# Tuning an antibody Fv against MshE

The most distinctive residue of this site on MshE, an MSHA biogenesis protein from Gammaproteobacteria, is a strand arginine that both antibody chains touch. Every complex here is a predicted structure, and every effect on binding is judged from those predictions, not measured.

Target sequence: MKASDIHIEPDDTVVRIRQRVDGVLQEHVMKEKRITSALVLRLKLMSGLDISEKRIPQDGRFSVRVANHDIDIRLSTLPTQFGESVVMRLLDQSAAAIVLTTRACLKKCLLVSAI

Starting Fv: VH: DVQLQESGPSLVKPSQTLSLTCSVTGDSITKNSWSWIRKFPGNRLEYMGYVSMDGGASYNPSLKSRISITRDTSKNQYYLDLNSVTTEDTATYYCANQRGVYWGQGTLVTVSA VL: DIVLTQSPATLSVTPGNSVSLSCRASQSVEFAFHWYQQKSHESPRLLIKYIKYPASGIPSRFSGSGSGTDFTLSINSVETEDFGMYFCQQRDSRPDTFGGGTKLEIK

The predicted pose of the binder on its target:
């Protein structure tokens, strides 16, 4: 079973969200790092990670309900000079389910973190 | 100052459902993911599953359709239901946060006719 | 399932001496590998998280190391309060699994 990883990688001025779907790398650039920092914080909370700890790698899990399915997500963080990078692995999903889950997860996190 | 406390019956008959409650004080259960772990006689630990901050659950495949982990955010409690128990389910049951930082003191449940 | 095999099952030591506890995994574990201590009549206590990082409040005499399938918990200069059970855990592959434990006892 192959899982599609979602990478959230802060840079100096922007944050890049990368995901490989059916072998094709997709990238989204977010100009507002403030919104992305809130996204990372929310993902850490959802994964049961220590939100006060930003200097060591961490690994956690959460389950999200999408269309009456519980979907397991493994989340890892890695400290960088521009903030924490995040990798999310969605397990046991079809490509279509992976896209729907990614959209639902991001929408849920962004709505909760909206300023 | 987060504290967890297991409660429920200490004796359950075979084929019945084992139901336990974990009461959390010192923080809201909506700010963490919460697990159940059990320790069998002979010191073997088994991770049973967890419920996420947003209410989704994930379970050990060995427990399949027998297990349910749910929560009640208004009571700041989460629950274990284990159906169709046998004597092999005799264990000390612990609640814990998913990171394993906070643990309850454990409750022994004996499954016996 | 990843099976974690801890050795030795029992380790007798005189306080002041140093020991190493082994945990071997049936498959490679990348990062989510942890150690717990459990003393008699107590709940498990997280000692070392992510192979080598001490949990909050853990004395510096405890350290972790390893990679792949071989992991070690080291206790430098064992103190009388250190006697009890030690468990390794992996969370790298579902389901999370624990080792069978090592009992550290006074010689």

Numbering runs sequentially along each chain. Antibody residues carry a VH or VL label, and unlabelled ones, like that arginine, Arg61, belong to MshE. Each candidate is built on the reference, the best design so far.

## The CDR loops around Arg61

With VH Gly56→His/VH Ala57→His/VL Tyr50→Leu, the first candidate is predicted to fall far short of the reference. It has no reliable pose, so only the old contacts offer clues. The histidines may crowd CDR-H2, where VH Ala57 makes a backbone hydrogen bond to Ser63. In CDR-L2, leucine lacks the ring and hydroxyl of a tyrosine that lies against Gln58 and Asp59.

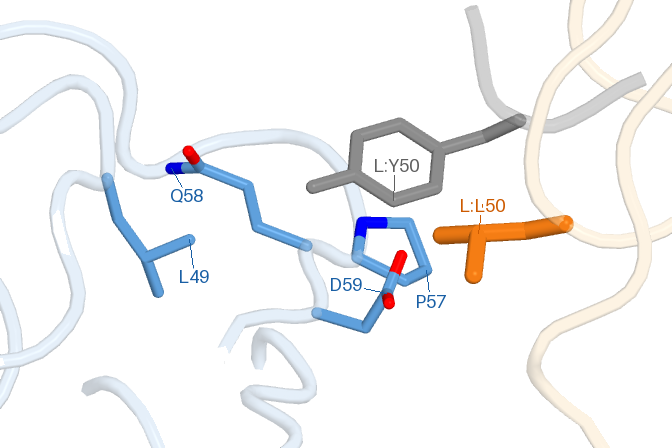
VL Tyr50→Leu beside Pro57, Gln58 and Asp59, with the old side chain gray, the new one orange and target residues blue. Only one of the repeated predictions is pictured each time, with dashes for its possible hydrogen bonds; a bond that most other predictions lack is treated as absent in the text.

For this binder, VH Tyr50→Asn/VH Asp54→Leu/VL Phe31→Leu is expected to hinder binding severely. No dependable complex emerges. The mutations remove a CDR-H2 ring from Arg61 and Phe62, a salt bridge to Lys108, and a CDR-L1 ring from the Pro57–Asp59 stretch. Any of these losses could matter.

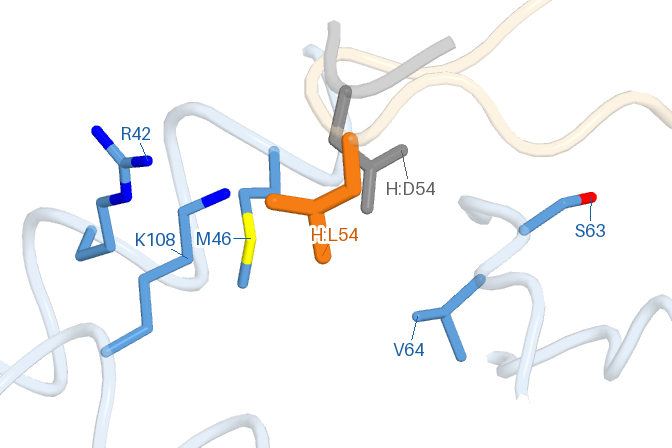
VH Asp54→Leu with Met46, Ser63, Val64 and Lys108.

VH Ser33→Gly/VH Arg99→Pro is predicted to weaken binding sharply, and the pose is unresolved. Glycine lacks the hydroxyl with which VH Ser33, in CDR-H1, can bond to the Met46 backbone. Proline may distort CDR-H3, where VH Arg99 rests along Gly48, Leu49 and Asp50.

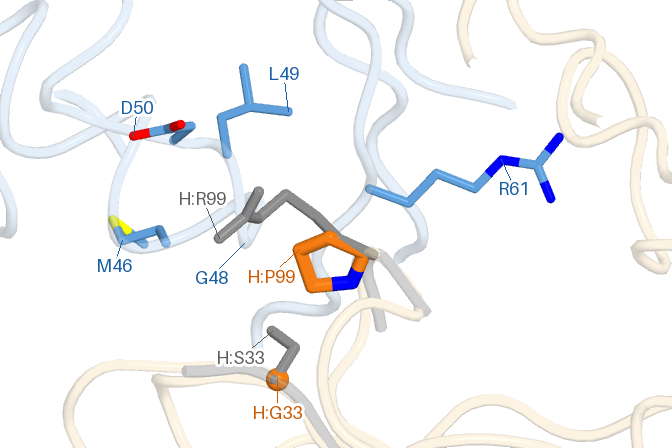
VH Ser33→Gly/VH Arg99→Pro, overlaid on the reference pose, near Met46, Gly48 and Asp50.

The model says VH Tyr50→Lys/VL Asp92→Gly/VL Arg94→Leu greatly weakens the interface. Placement is again uncertain. Lysine would bring positive charge to where the ring covers Arg61, while CDR-L3 gives up its salt bridges to Arg74 and Asp72.

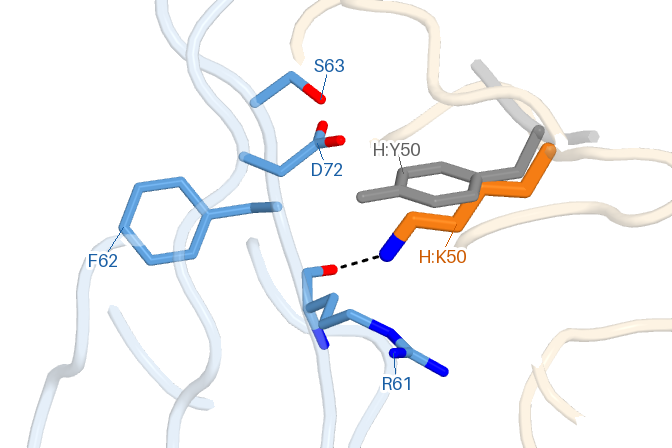
VH Tyr50→Lys among Arg61, Phe62, Ser63 and Asp72.

Under VH Ser33→Val/VH Met53→Val/VH Arg99→Lys/VL Asp92→Phe, predicted binding is badly impaired. The original residues touch the Leu45–Met46 helix, the following loop and Arg74. Valine may be too short to reach the helix as VH Met53 does, but without a trustworthy pose I can't single out a cause.

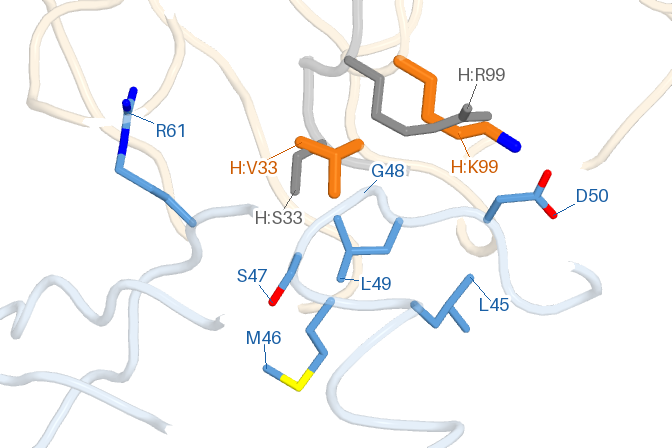
VH Ser33→Val/VH Arg99→Lys beside the stretch from Leu45 to Asp50.

The binder bearing VH Asp54→Tyr/VH Arg99→Val/VL Tyr50→Trp/VL Arg91→Lys is modelled to engage MshE far less tightly than the reference. It finds no convincing position. Tryptophan stays aromatic but is bulkier and has no hydroxyl to offer the Asp59 backbone. The other mutations alter residues that contact Lys108, the Gly48 loop and Arg61.

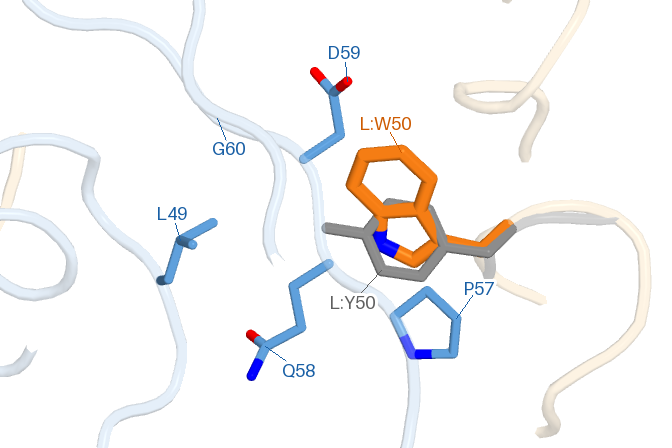
VL Tyr50→Trp, overlaid on the reference pose, near Pro57, Gln58 and Asp59.

With VH Ser33→Val/VH Gln98→Asp/VL Ser93→Gly/VL Arg94→Val, the candidate is predicted to outperform the reference by a wide margin. In CDR-H3, a hydrogen bond to the Arg61 backbone gives way to a salt bridge between VH Asp98 and that arginine. VH Val33 trades the Met46 bond for packing against Ser47. Framework residue VH Tyr47 now bonds to Arg61, and VH Tyr50 to Asp72.

CDR-L3 loses its Asp72 salt bridge and its backbone bonds to Arg61 and Arg74, and its new glycine and valine only graze the target. Better pairing of Arg61 is my leading explanation, though no mutation is tested alone. This becomes the reference.

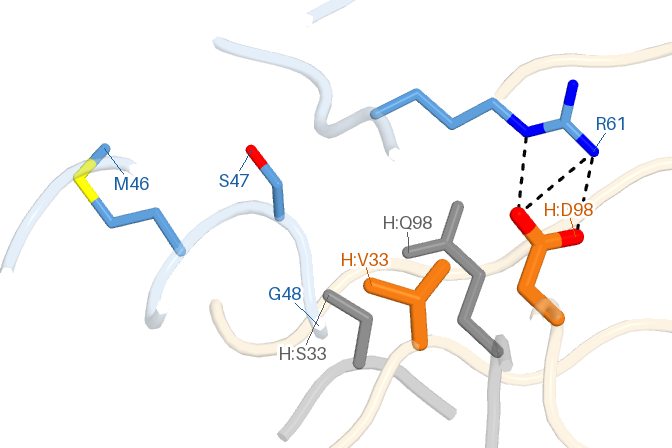
VH Ser33→Val/VH Gln98→Asp with Met46, Ser47 and Arg61.

## The Pro57–Ser63 stretch and its flanks

VH Val33→Leu/VL Tyr53→Met/VL Asp96→Tyr is expected to hinder binding heavily, and gives no credible pose. It removes the CDR-L3 salt bridge to Arg61, a plausible cause. It also enlarges the side chain against Ser47 and takes a CDR-L2 ring off Ile56 and Pro57.

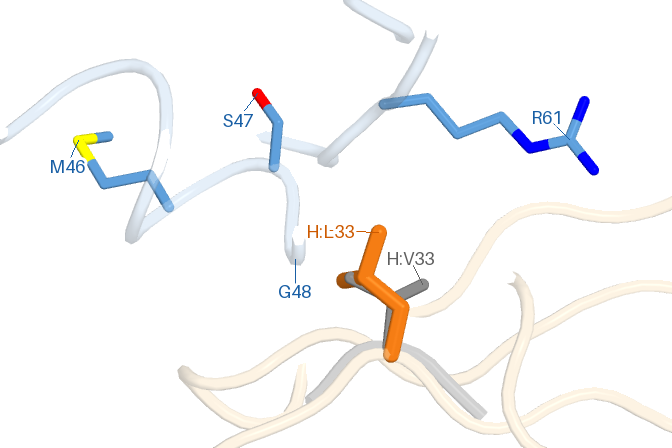
VH Val33→Leu, overlaid on the reference pose, near Met46, Ser47 and Gly48.

VH Ser52→Arg/VH Gly56→Asn/VL Tyr50→Leu/VL Arg91→Asp is predicted to weaken binding drastically, leaving the pose uncertain. Aspartate might relieve the like-charge pairing of VL Arg91 with Arg61, but any benefit is hidden. CDR-H2 gains bulk beside Phe62 and Ser63, and VL Tyr50 again loses its hold on Asp59.

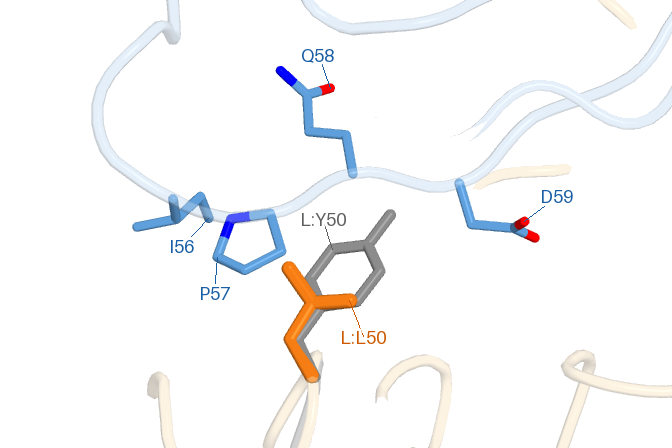
VL Tyr50→Leu, overlaid on the reference pose, beside Ile56 through Asp59.

The model says VH Gly56→Ser/VL Phe31→Met weakens the interface. VL Phe31 spans Pro57, Gln58, Asp59 and Ser76, whereas methionine keeps only Pro57, suggesting that a broad ring suits this surface. The serine makes little contact. Nearby, the VH Ala57 bond to Ser63 disappears, as does packing by VH Val33 and VL Ala32.

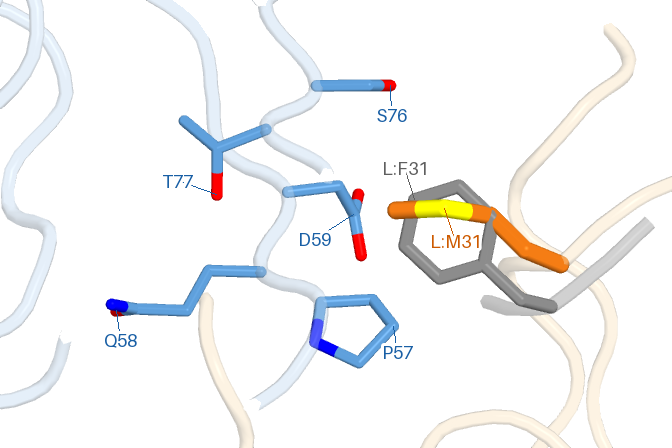
VL Phe31→Met against Pro57, Gln58, Asp59 and Ser76.

Predicted binding under VH Tyr50→Ile/VH Asp54→Ala/VL Phe31→Asp/VL Ala32→Arg is impaired. Isoleucine still touches Arg61 but loses the hydrogen bonds to the Phe62 backbone and Asp72. VL Asp31 only brushes Pro57. VL Arg32 bonds to Ser76, yet sits near the positive Arg74 and Arg89. VH position 54 has no stable contact either way. A few contacts form elsewhere, apparently too little to compensate.

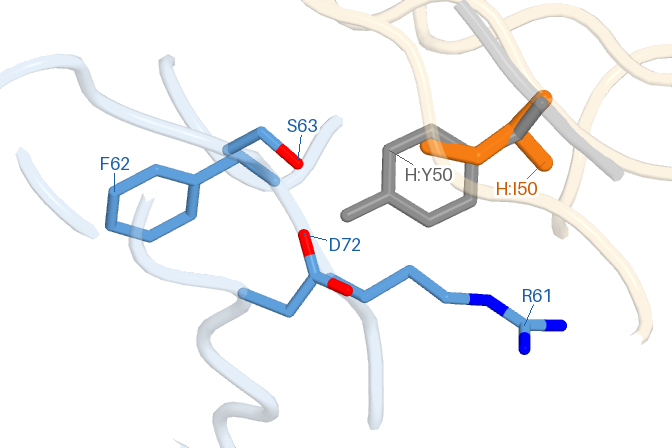
VH Tyr50→Ile with Arg61, Phe62, Ser63 and Asp72.

The binder bearing VH Val33→Ser/VL Phe31→Val is modelled to engage less tightly than the reference. Restoring serine gives up the Ser47 packing without recovering the Met46 bond. Valine at VL 31 makes no lasting contact, probably because it is too short.

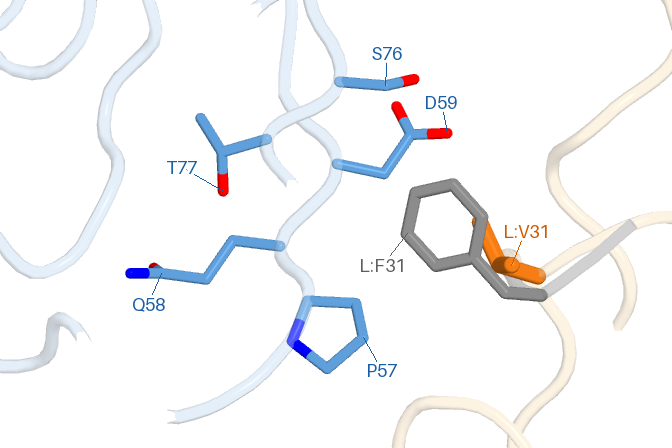
VL Phe31→Val beside Pro57, Asp59 and Ser76.

## The Arg89 strand and the edges of the site

With VH Asn32→Gln/VL Ala32→Leu/VL Asp92→Tyr, the candidate is predicted to outperform the reference. VL Asp92 hardly reaches Arg89, whereas tyrosine packs against it and adds a backbone hydrogen bond. Aromatic rings generally pair well with arginine. VL Leu32 keeps the Asp59 contact with a larger side chain, and VH Gln32 has no steady partner.

VL Tyr50 and VL Arg91 also gain contacts with Asp59, and VL Asp96 bridges to Arg74, though VL Phe31 leaves Gln58. The VL mutations look the likelier contributors, and all three are carried forward.

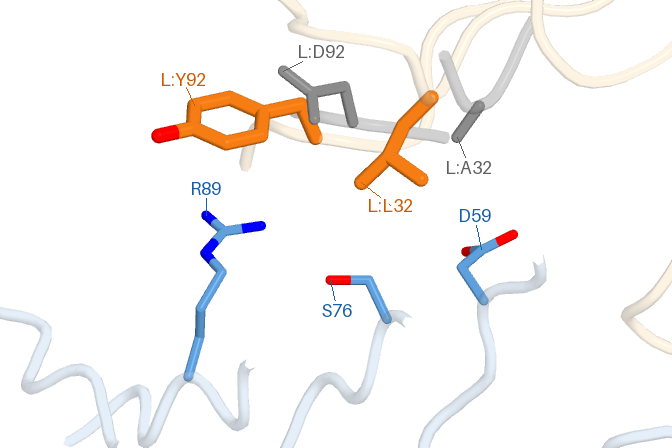
VL Ala32→Leu/VL Asp92→Tyr with Asp59, Ser76 and Arg89.

VH Asp54→Leu/VH Arg99→Lys is expected to help binding. Both old residues touch the target only lightly in the reference. Leucine now gives Phe62 a hydrophobic partner, and lysine bonds to the Gly48 backbone, while VH Tyr50 and VH Met53 lose packing on Ser63 and Leu45. Each mutation appears earlier in a much weaker candidate, so its companions or the background probably matter. This pair joins the reference.

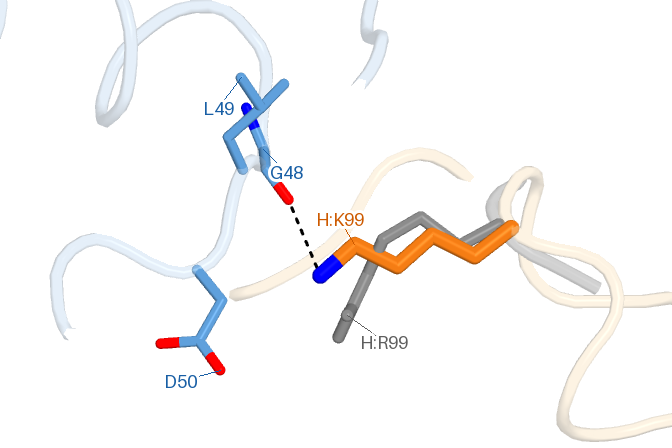
VH Arg99→Lys beside Gly48, Leu49 and Asp50.

VH Leu54→Val/VL Phe31→Arg is predicted to weaken binding. Valine still reaches Phe62. Arginine keeps Pro57 and Leu78 but loses Ser76, and VL Arg91 stops packing against Asp59. Small gains elsewhere, including a backbone bond to Arg74, seem not to offset this. I suspect the missing ring, though the shorter valine may contribute.

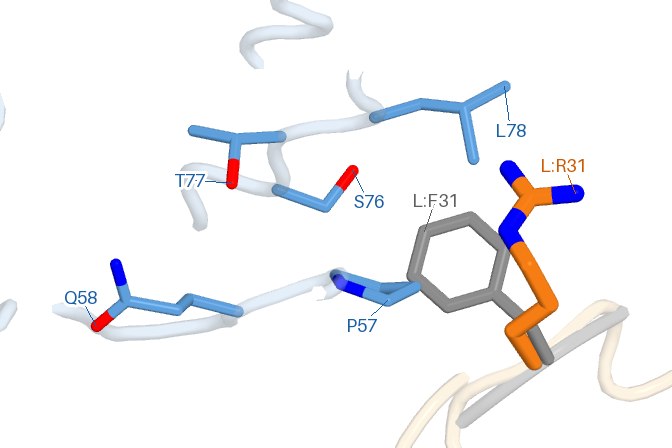
VL Phe31→Arg among Pro57, Ser76 and Leu78.

## The whole interface

The best design is the reference that gained VH Leu54 and VH Lys99. Its modelled interface is confident, and it is predicted to bind far better than the starting Fv.

Final Fv: VH: DVQLQESGPSLVKPSQTLSLTCSVTGDSITKQVWSWIRKFPGNRLEYMGYVSMLGGASYNPSLKSRISITRDTSKNQYYLDLNSVTTEDTATYYCANDKGVYWGQGTLVTVSA VL: DIVLTQSPATLSVTPGNSVSLSCRASQSVEFLFHWYQQKSHESPRLLIKYIKYPASGIPSRFSGSGSGTDFTLSINSVETEDFGMYFCQQRYGVPDTFGGGTKLEIK

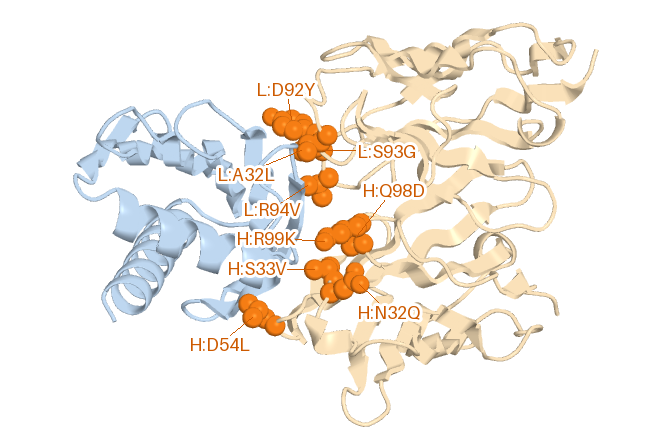
The final complex, with MshE pale blue, the Fv pale orange and side chains that differ from the start as orange spheres.

The predictions favor surrounding Arg61 with acids and tyrosines: VH Asp98 and VL Asp96 for salt bridges, VH Tyr47 for a hydrogen bond, and VH Tyr50 for packing that extends to Phe62 and Asp72. The Ile56–Asp59 stretch suits the rings of VL Phe31, VL Tyr50 and VL Tyr53, with VL Leu32 and VL Arg91 against Asp59. Around the edges, they favor tyrosine at VL 92 for Arg89, leucine at VH 54 for Phe62, lysine at VH 99 for the Gly48 backbone, and a compact valine at VH 33.

They disfavor replacing VL Phe31 or either chain's Tyr50, adding bulk at VH 52, 56 or 57, and placing more positive charge near the target's arginines. Every candidate changes several residues, so these preferences are inferred from combinations.